Substitutions in a nanobody against an AlpA family regulator

The target is an AlpA family phage regulatory protein from an unclassified Luteibacter.

Target sequence: MAAANDDSMWNADAVAAFLGGVSRRHFLERIACKPGFPTPYQLSRKVKLWYPSEVKDWVKRNRINQAA

Starting nanobody, numbered sequentially: QVQLQESGGGLVQAGGSLRLSCAASGRILSNAIMGWFRKAPGKEREFVAAISWSGGSTYYADSVKGRFAFSRDNAKNTVYLQMNSLKPEDTAVYYCVAVERVRRPGGGYELYHYWGQGTQVTVSS

Predicted structure:
């Protein structure tokens, strides 16, 4: 079963919007490279897709890990 | 290895419908994203749609939203692209792709791409 509310995958713009409205470029250059950030399914050079659940889980882990 | 075979292409009048099929062989795809791309003469290859194999989550290019529907039949290891309200601009060779994300032993993921050979869709005005 798909997770509830995972009916569509997110492109980079959607991920950037979720992360607080950062630009697509900022997300790709500064956040997507961070440790443990979910690897996208890259269908072509221009098309990268993420599962929302994996992005949300990463955010939770990084807020916890940042408490050091 | 996974091999992909497209079918269902053909000639149709504008406003018509076609259903493309992409059958996968080799092994069962349980953790892949399947996609369709299309290539028209004089244009770059263009993303059309994607579907996750395990969850059925979809993603569509803006140019086809509301007209195309991507679905899967896991029992037959096949995905389908229902194309409705076809326009001459939809004329292209349509390619099926499967993208697997495989965990590396040392961490991170490797991506593997499998492409079909394409099926021609021609929409006459």
């Amino acid at each position: 079963m798909a997770a509830a509310n995972d009916d569509s995958m997110w492109n980079a713009d959607a991920v950037a919007a979720f992360l607080g409205g950062v630009s697509r470029r900022h997300f790709l250059e500064r956040i997507a490279c961070k440790p443990g950030f979910p690897t996208p399914y890259q269908l072509s050079r221009k098309v990268k897709l993420w599962y929302p659940s994996e992005v949300k889980d990463w955010v939770k882990r990084n807020r916890i890990n940042q408490a050091a | 290895q996974v091999q992909l075979q497209e079918s269902g292409g053909g000639l149709v009048q504008a406003g018509g419908s076609l259903r493309l099929s992409c059958a996968a062989s080799g092994r069962i795809l349980s953790n892949a994203i399947m996609g369709w791309f299309r290539k028209a003469p004089g244009k770059e290859r263009e993303f059309v749609a994607a579907i996750s194999w395990s969850g059925g989550s979809t993603y569509y290019a803006d140019s086809v939203k509301g007209r195309f529907a991507f679905s899967r039949d896991n029992a037959k290891n096949t995905v389908y692209l229902q194309m409705n309200s076809l326009k001459p601009e939809d004329t292209a060779v349509y390619y099926c792709v499967a993208v697997e994300r495989v965990r590396r032993p040392g961490g991170g993921y490797e991506l593997y791409h499998y492409w079909g050979q394409g099926t021609q869709v021609t929409v006459s005005s």

All structures and binding effects here were computed rather than measured, and they may be mistaken.

The first candidate carried G35I in CDR1 and was predicted to bind far worse than the starting design. Glycine had only grazed the target's L43, and with isoleucine there was no reliable model of the complex. A branched side chain may simply not fit in that space.

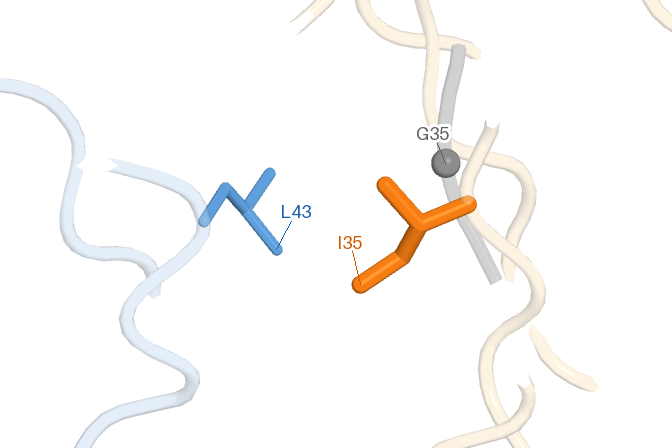
G35I near the target's L43, with the old side chain in gray, the new one in orange and target residues in blue. These views use one predicted model apiece and draw its polar contacts as dashes; the discussion ignores those that don't recur across predictions.

Y59L, in CDR2, left predicted binding about the same. Tyrosine had rested against the target's M9, N11 and L49 and hydrogen-bonded to N11, whereas leucine reached only L49. The binder's T58 also lost its backbone bond to target D7. New packing of binder I33 against target L49 and Y51 may have compensated. The starting design remained the baseline.

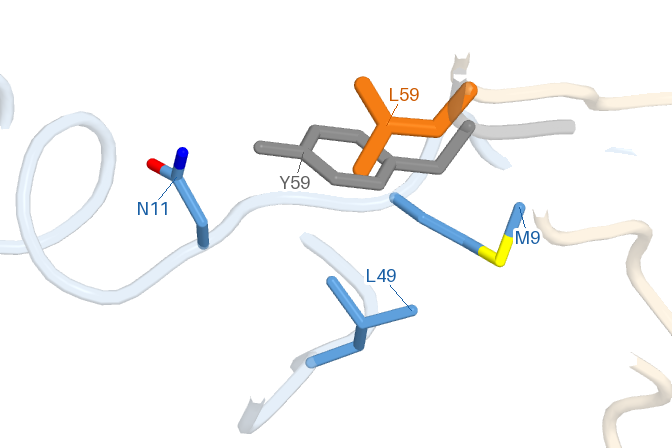
Y59L with the target's M9, N11 and L49.

With L111N in CDR3, the nanobody was predicted to bind better. Leucine had leaned on the target's Q42, but asparagine formed hydrogen bonds to the backbone of both P40 and Q42. An exposed stretch of backbone offers polar groups that an amide can pair with and a hydrocarbon cannot, which probably explains the gain. This candidate became the baseline.

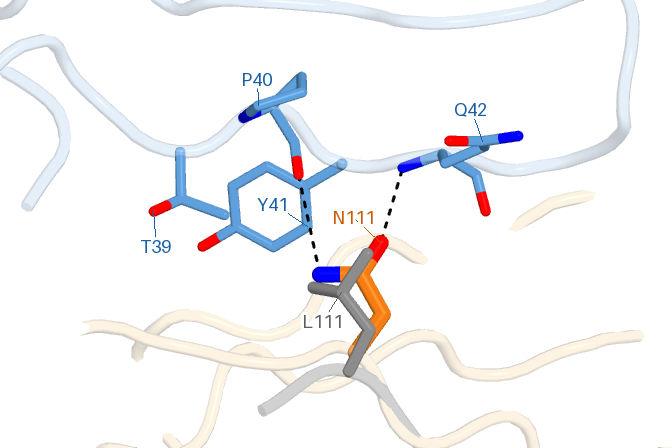
L111N beside the target's T39, P40, Y41 and Q42.

The next candidate combined I33S, S52T and R101N, one in each CDR, and was predicted to bind far worse. No dependable pose emerged. In the baseline, I33 had covered the target's M9, Y41, L43 and Y51, and S52 had sat against Y51. Binder R101 had packed against target T39 and Y41, bonded to the T39 backbone and formed a salt bridge with E54. Stripping a hydrophobic side chain from that greasy patch could be costly, but the three effects could not be separated.

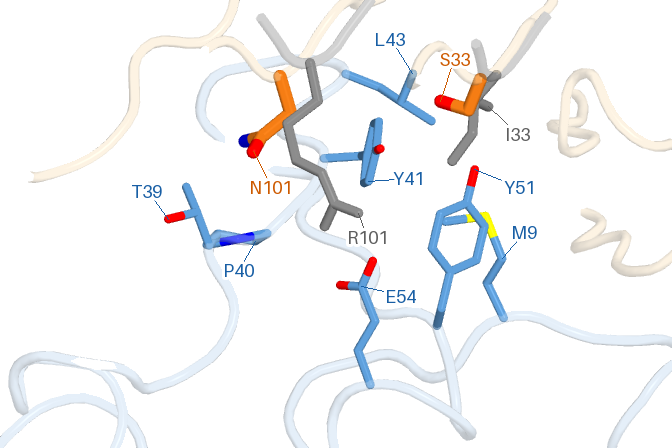
R101N and I33S with target residues including M9, T39, Y41, L43, Y51 and E54.

A50N in CDR2 was predicted to bind far worse, and the complex could not be modelled with confidence. Alanine had made only glancing contact with the target's M9, L43 and L49. These are all nonpolar, so a larger amide would likely be both cramped and short of hydrogen-bond partners.

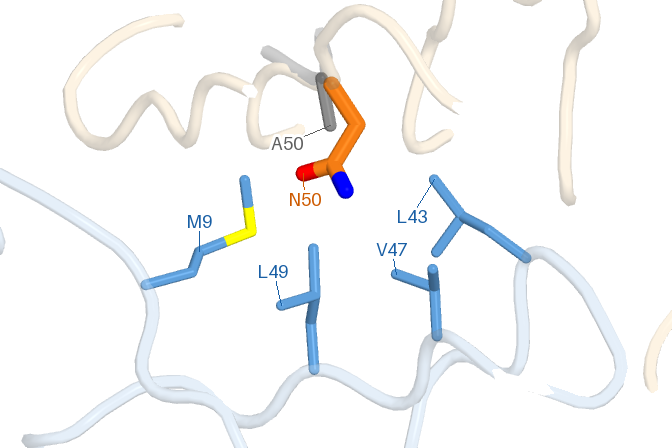
A50N laid onto the earlier design's pose, near the target's M9, L43, V47 and L49.

S52V in CDR2, together with Y109R and N111Q in CDR3, gave a candidate predicted to bind far worse. Position 52 traded the target's Y51 for M9, and arginine at 109 barely reached target T39, where tyrosine had packed. Glutamine at 111 kept the bonds to the target's P40 and Q42 backbone and added contact with Y41. Elsewhere, binder T58 lost its backbone bond to M9, and binder R101 no longer packed against T39. The damage may have come from either region, and the L111N design stayed the baseline.

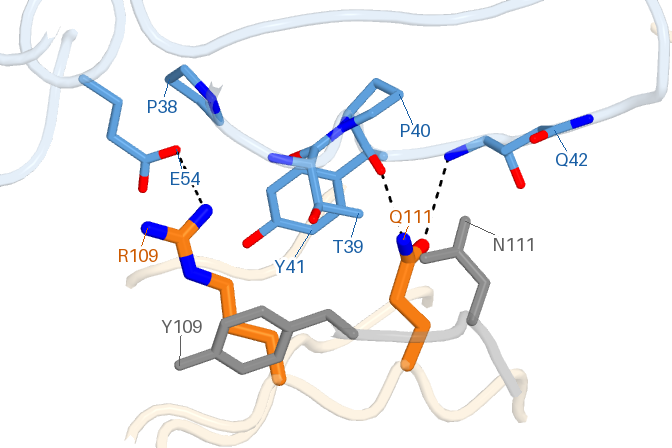
N111Q and Y109R with the target's P38 through Q42 and E54.

A50M was predicted to bind worse than the baseline. Methionine did press against the target's M9, L43 and L49, which alanine had only brushed, but binder Y59 lost its own contact with M9. Since both asparagine and methionine did worse than alanine, space at position 50 seemed limited, even for a side chain of matching chemistry.

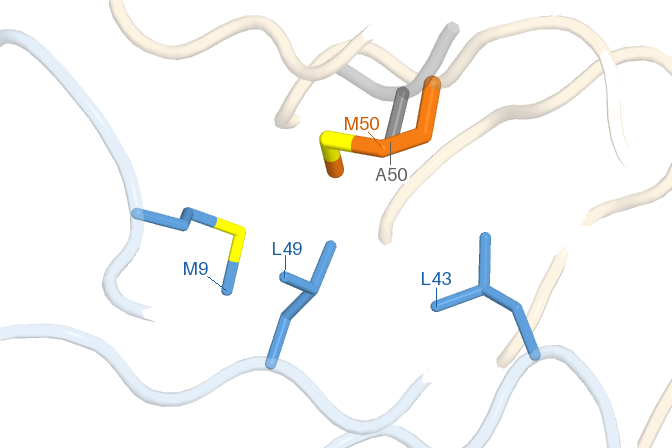
A50M among the target's M9, L43 and L49.

Predicted binding hardly changed with S57G in CDR2. Serine had hydrogen-bonded to the backbone of the target's D6 and touched D6 and S8, while glycine just skimmed S8 and M9. Binder S52 gained a hydrogen bond to target Y51, possibly offsetting the loss. The substitution was not kept.

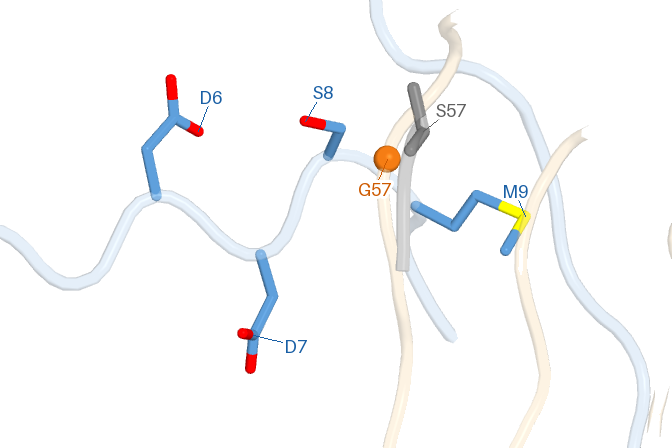
S57G beside the target's D6, D7, S8 and M9.

G55R, also in CDR2, produced a candidate predicted to bind better. Glycine had made no lasting contact with the target. Arginine lay against the target's Y51, hydrogen-bonded to S53 and formed a salt bridge with E54, so its length and positive charge appeared well matched to this acidic helix. Binder S52 also gained a hydrogen bond to Y51, and binder N111 packed against target Y41. The new baseline carried both G55R and L111N.

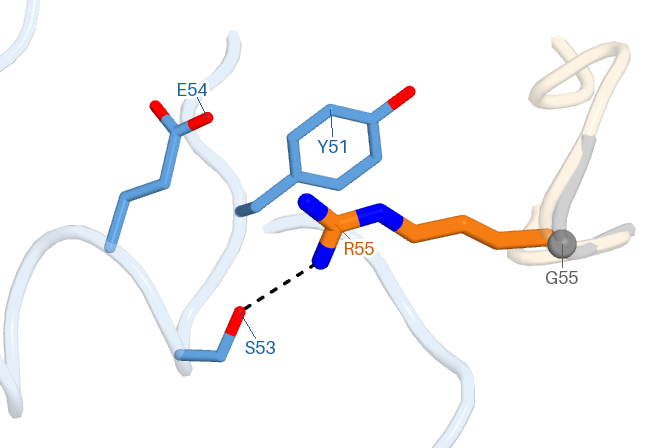
G55R with the target's Y51, S53 and E54.

A candidate with I33M in CDR1 and I51V and Y59R in CDR2 was predicted to bind about as well as that baseline. Methionine kept the contacts with the target's M9 and Y41 and added L43, while position 51 gave up a faint touch on M9. Arginine at 59 covered target M9, N11 and L49 as tyrosine had, but bonded to the M9 backbone instead of N11. Binder N31 and S57 gained contacts, and binder N111 lost its packing on target Y41. These changes may have balanced out, and none was carried forward.

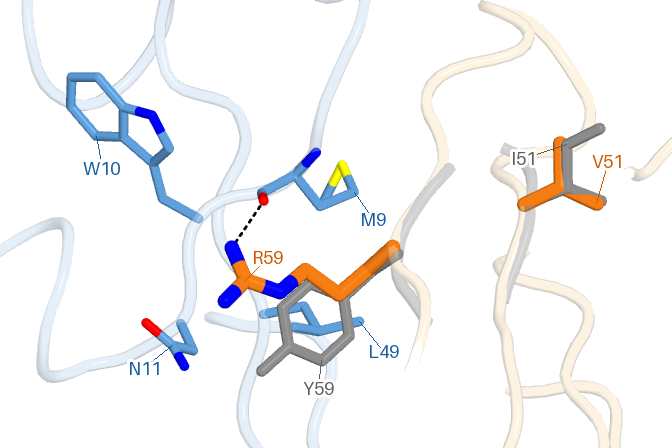
Y59R and I51V near the target's M9, W10, N11 and L49.

R55S was predicted to bind worse. Serine held none of arginine's contacts with the target's Y51, S53 and E54, and new packing of binder I33 against Y51 did not make up the difference. This suggested that the earlier gain came from arginine's reach and charge, rather than from merely replacing a flexible glycine.

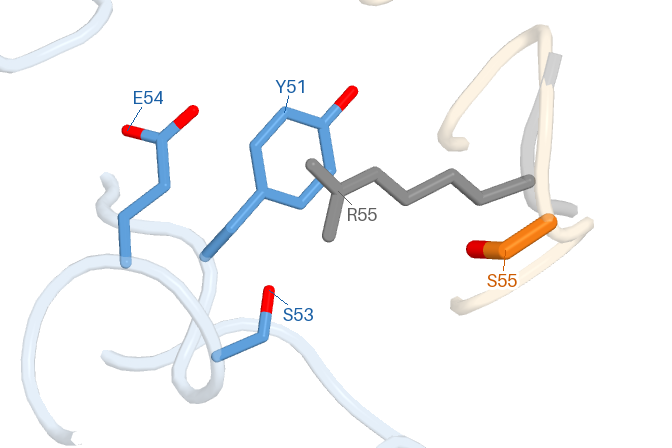
R55S with the target's Y51, S53 and E54.

I33V, R101K and N111Q together were predicted to bind better. Valine at 33 retained the target's M9 and Y41 and also met L43. Lysine at 101 kept the bond to the target's T39 backbone and the contact with Y41, but lost the T39 packing and the salt bridge to E54. Glutamine at 111 bonded to the backbone of target P40 and Q42, where asparagine in this baseline had bonded only to Q42 and packed against Y41. No single substitution could be credited, and all three entered the baseline.

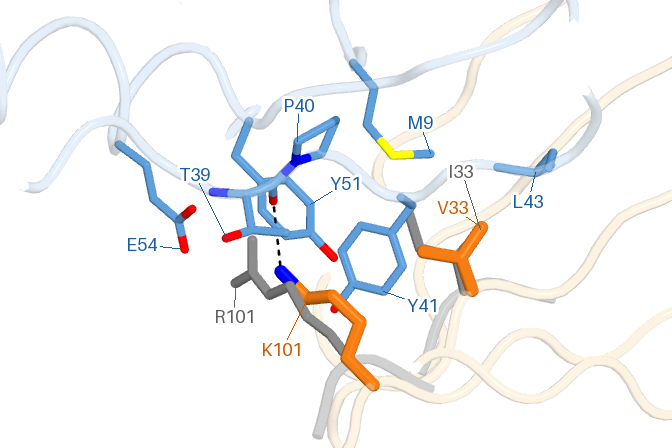
I33V and R101K with target residues including M9, T39, Y41, L43 and E54.

K101P in CDR3 made little difference to predicted binding. Proline still packed against the target's Y41, though it lacked lysine's hydrogen bond to the T39 backbone. In this background, neither that bond nor a positive charge at 101 seemed essential. Lysine stayed in the baseline.

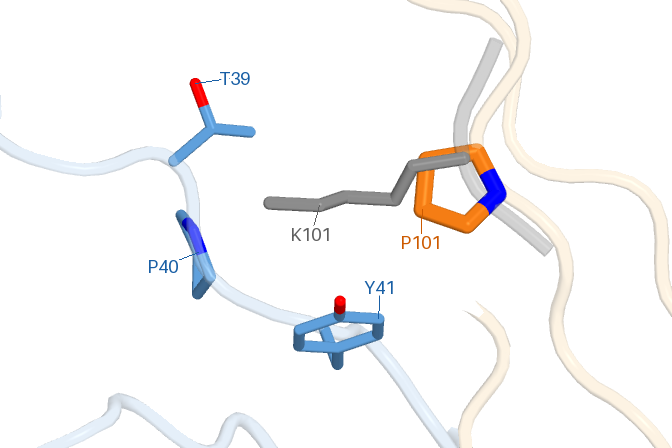
K101P beside the target's T39, P40 and Y41.

The candidate with S52Q in CDR2 was predicted to bind far worse. Serine had both touched and hydrogen-bonded to the target's Y51, whereas glutamine packed against Y51 and M9 without that bond. Nearby, binder R55 lost its hold on target Y51 and S53, and the framework's E44 lost its salt bridge to target K46. The longer side chain may have displaced R55 and shifted the whole nanobody. The earlier candidates with threonine or valine here also fared badly, although both had other substitutions.

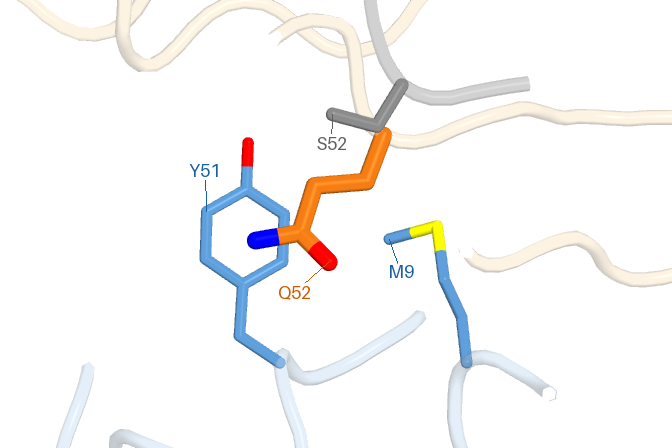
S52Q with the target's M9 and Y51.

N31I, T58W and Q111L, spread across the three CDRs, were predicted to bind far worse. Position 31 lost its backbone bond to the target's Y41. Tryptophan at 58 preserved the backbone pairing with target D7 and M9 and added contacts with D7 and S8. Leucine at 111 exchanged the bonds to the target's P40 and Q42 backbone for packing against Y41 and Q42. Binder V33, F47 and K101 lost contacts too, while binder A32 and S57 gained some. The result fitted the earlier preference for an amide at 111 without isolating it.

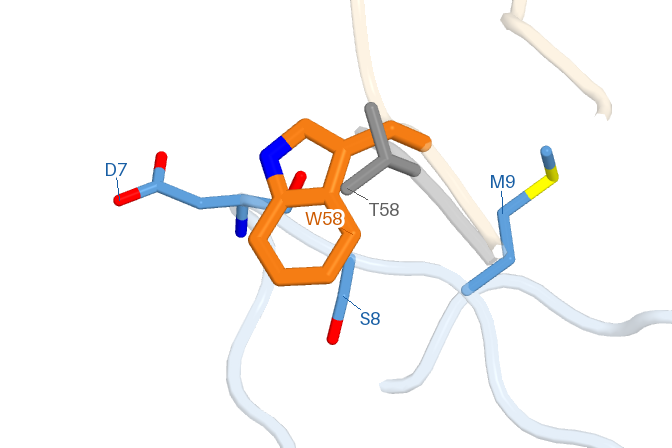
T58W beside the target's D7, S8 and M9.

With A32L in CDR1 and G56Y and Y59F in CDR2, the nanobody was predicted to bind worse. Despite their added bulk, positions 32 and 56 still only grazed the target's Y41 and D7, respectively. Phenylalanine kept tyrosine's packing but could not hydrogen-bond to target N11, and binder V99 gained contact with Y41. Y59L had shed the same bond without a clear penalty, so the contacts did not readily explain this result.

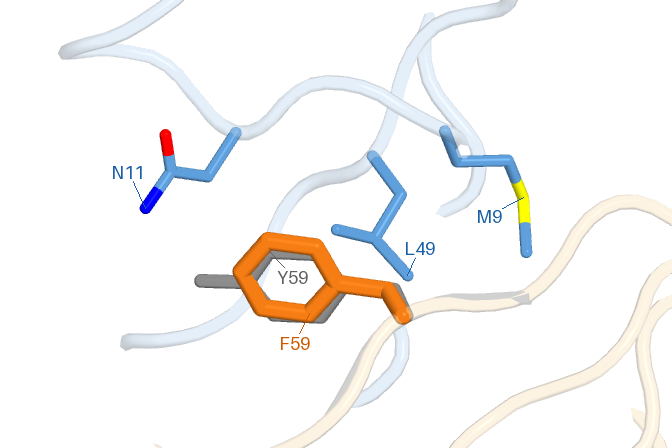
Y59F with the target's M9, N11 and L49.

The best design overall was the baseline carrying I33V, G55R, R101K and L111Q relative to the start, with position 111 having passed through asparagine. It was predicted to bind far better than the starting nanobody, and its interface was modelled with confidence.

Final sequence: QVQLQESGGGLVQAGGSLRLSCAASGRILSNAVMGWFRKAPGKEREFVAAISWSRGSTYYADSVKGRFAFSRDNAKNTVYLQMNSLKPEDTAVYYCVAVEKVRRPGGGYEQYHYWGQGTQVTVSS

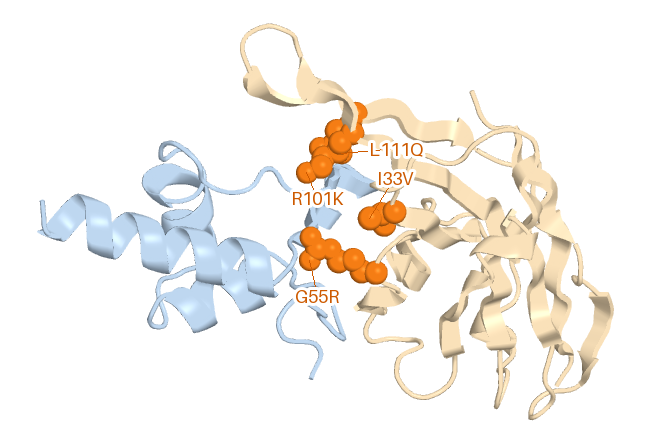
The whole final complex, with the target in pale blue, the binder in pale orange and side chains that differ from the start as orange spheres.

Against this target, the predictions favored a hydrophobic center bordered by polar contacts. The target's M9, Y41, L43, V47 and L49 formed that center, met by the binder's V33, F37, F47 and Y59. At the border, the clearest preferences were for an amide at binder position 111, bonding to the target's P40 and Q42 backbone, and for arginine at 55, which in the final model reached target Y51, S53, E54 and D6. A small serine at 52 suited the space beside Y51.

The final model also retained backbone bonds from binder N31 to target Y41 and from binder T58 to target D7 and M9, along with the salt bridge from binder E44 to target K46, though none was tested in isolation. Binder positions 57, 59 and 101 each tolerated a quite different side chain. Above all, the predictions favored avoiding extra bulk at 35, 50 and 52, keeping polar groups away from the hydrophobic center, and leaving position 55 long enough to reach the target's acidic residues.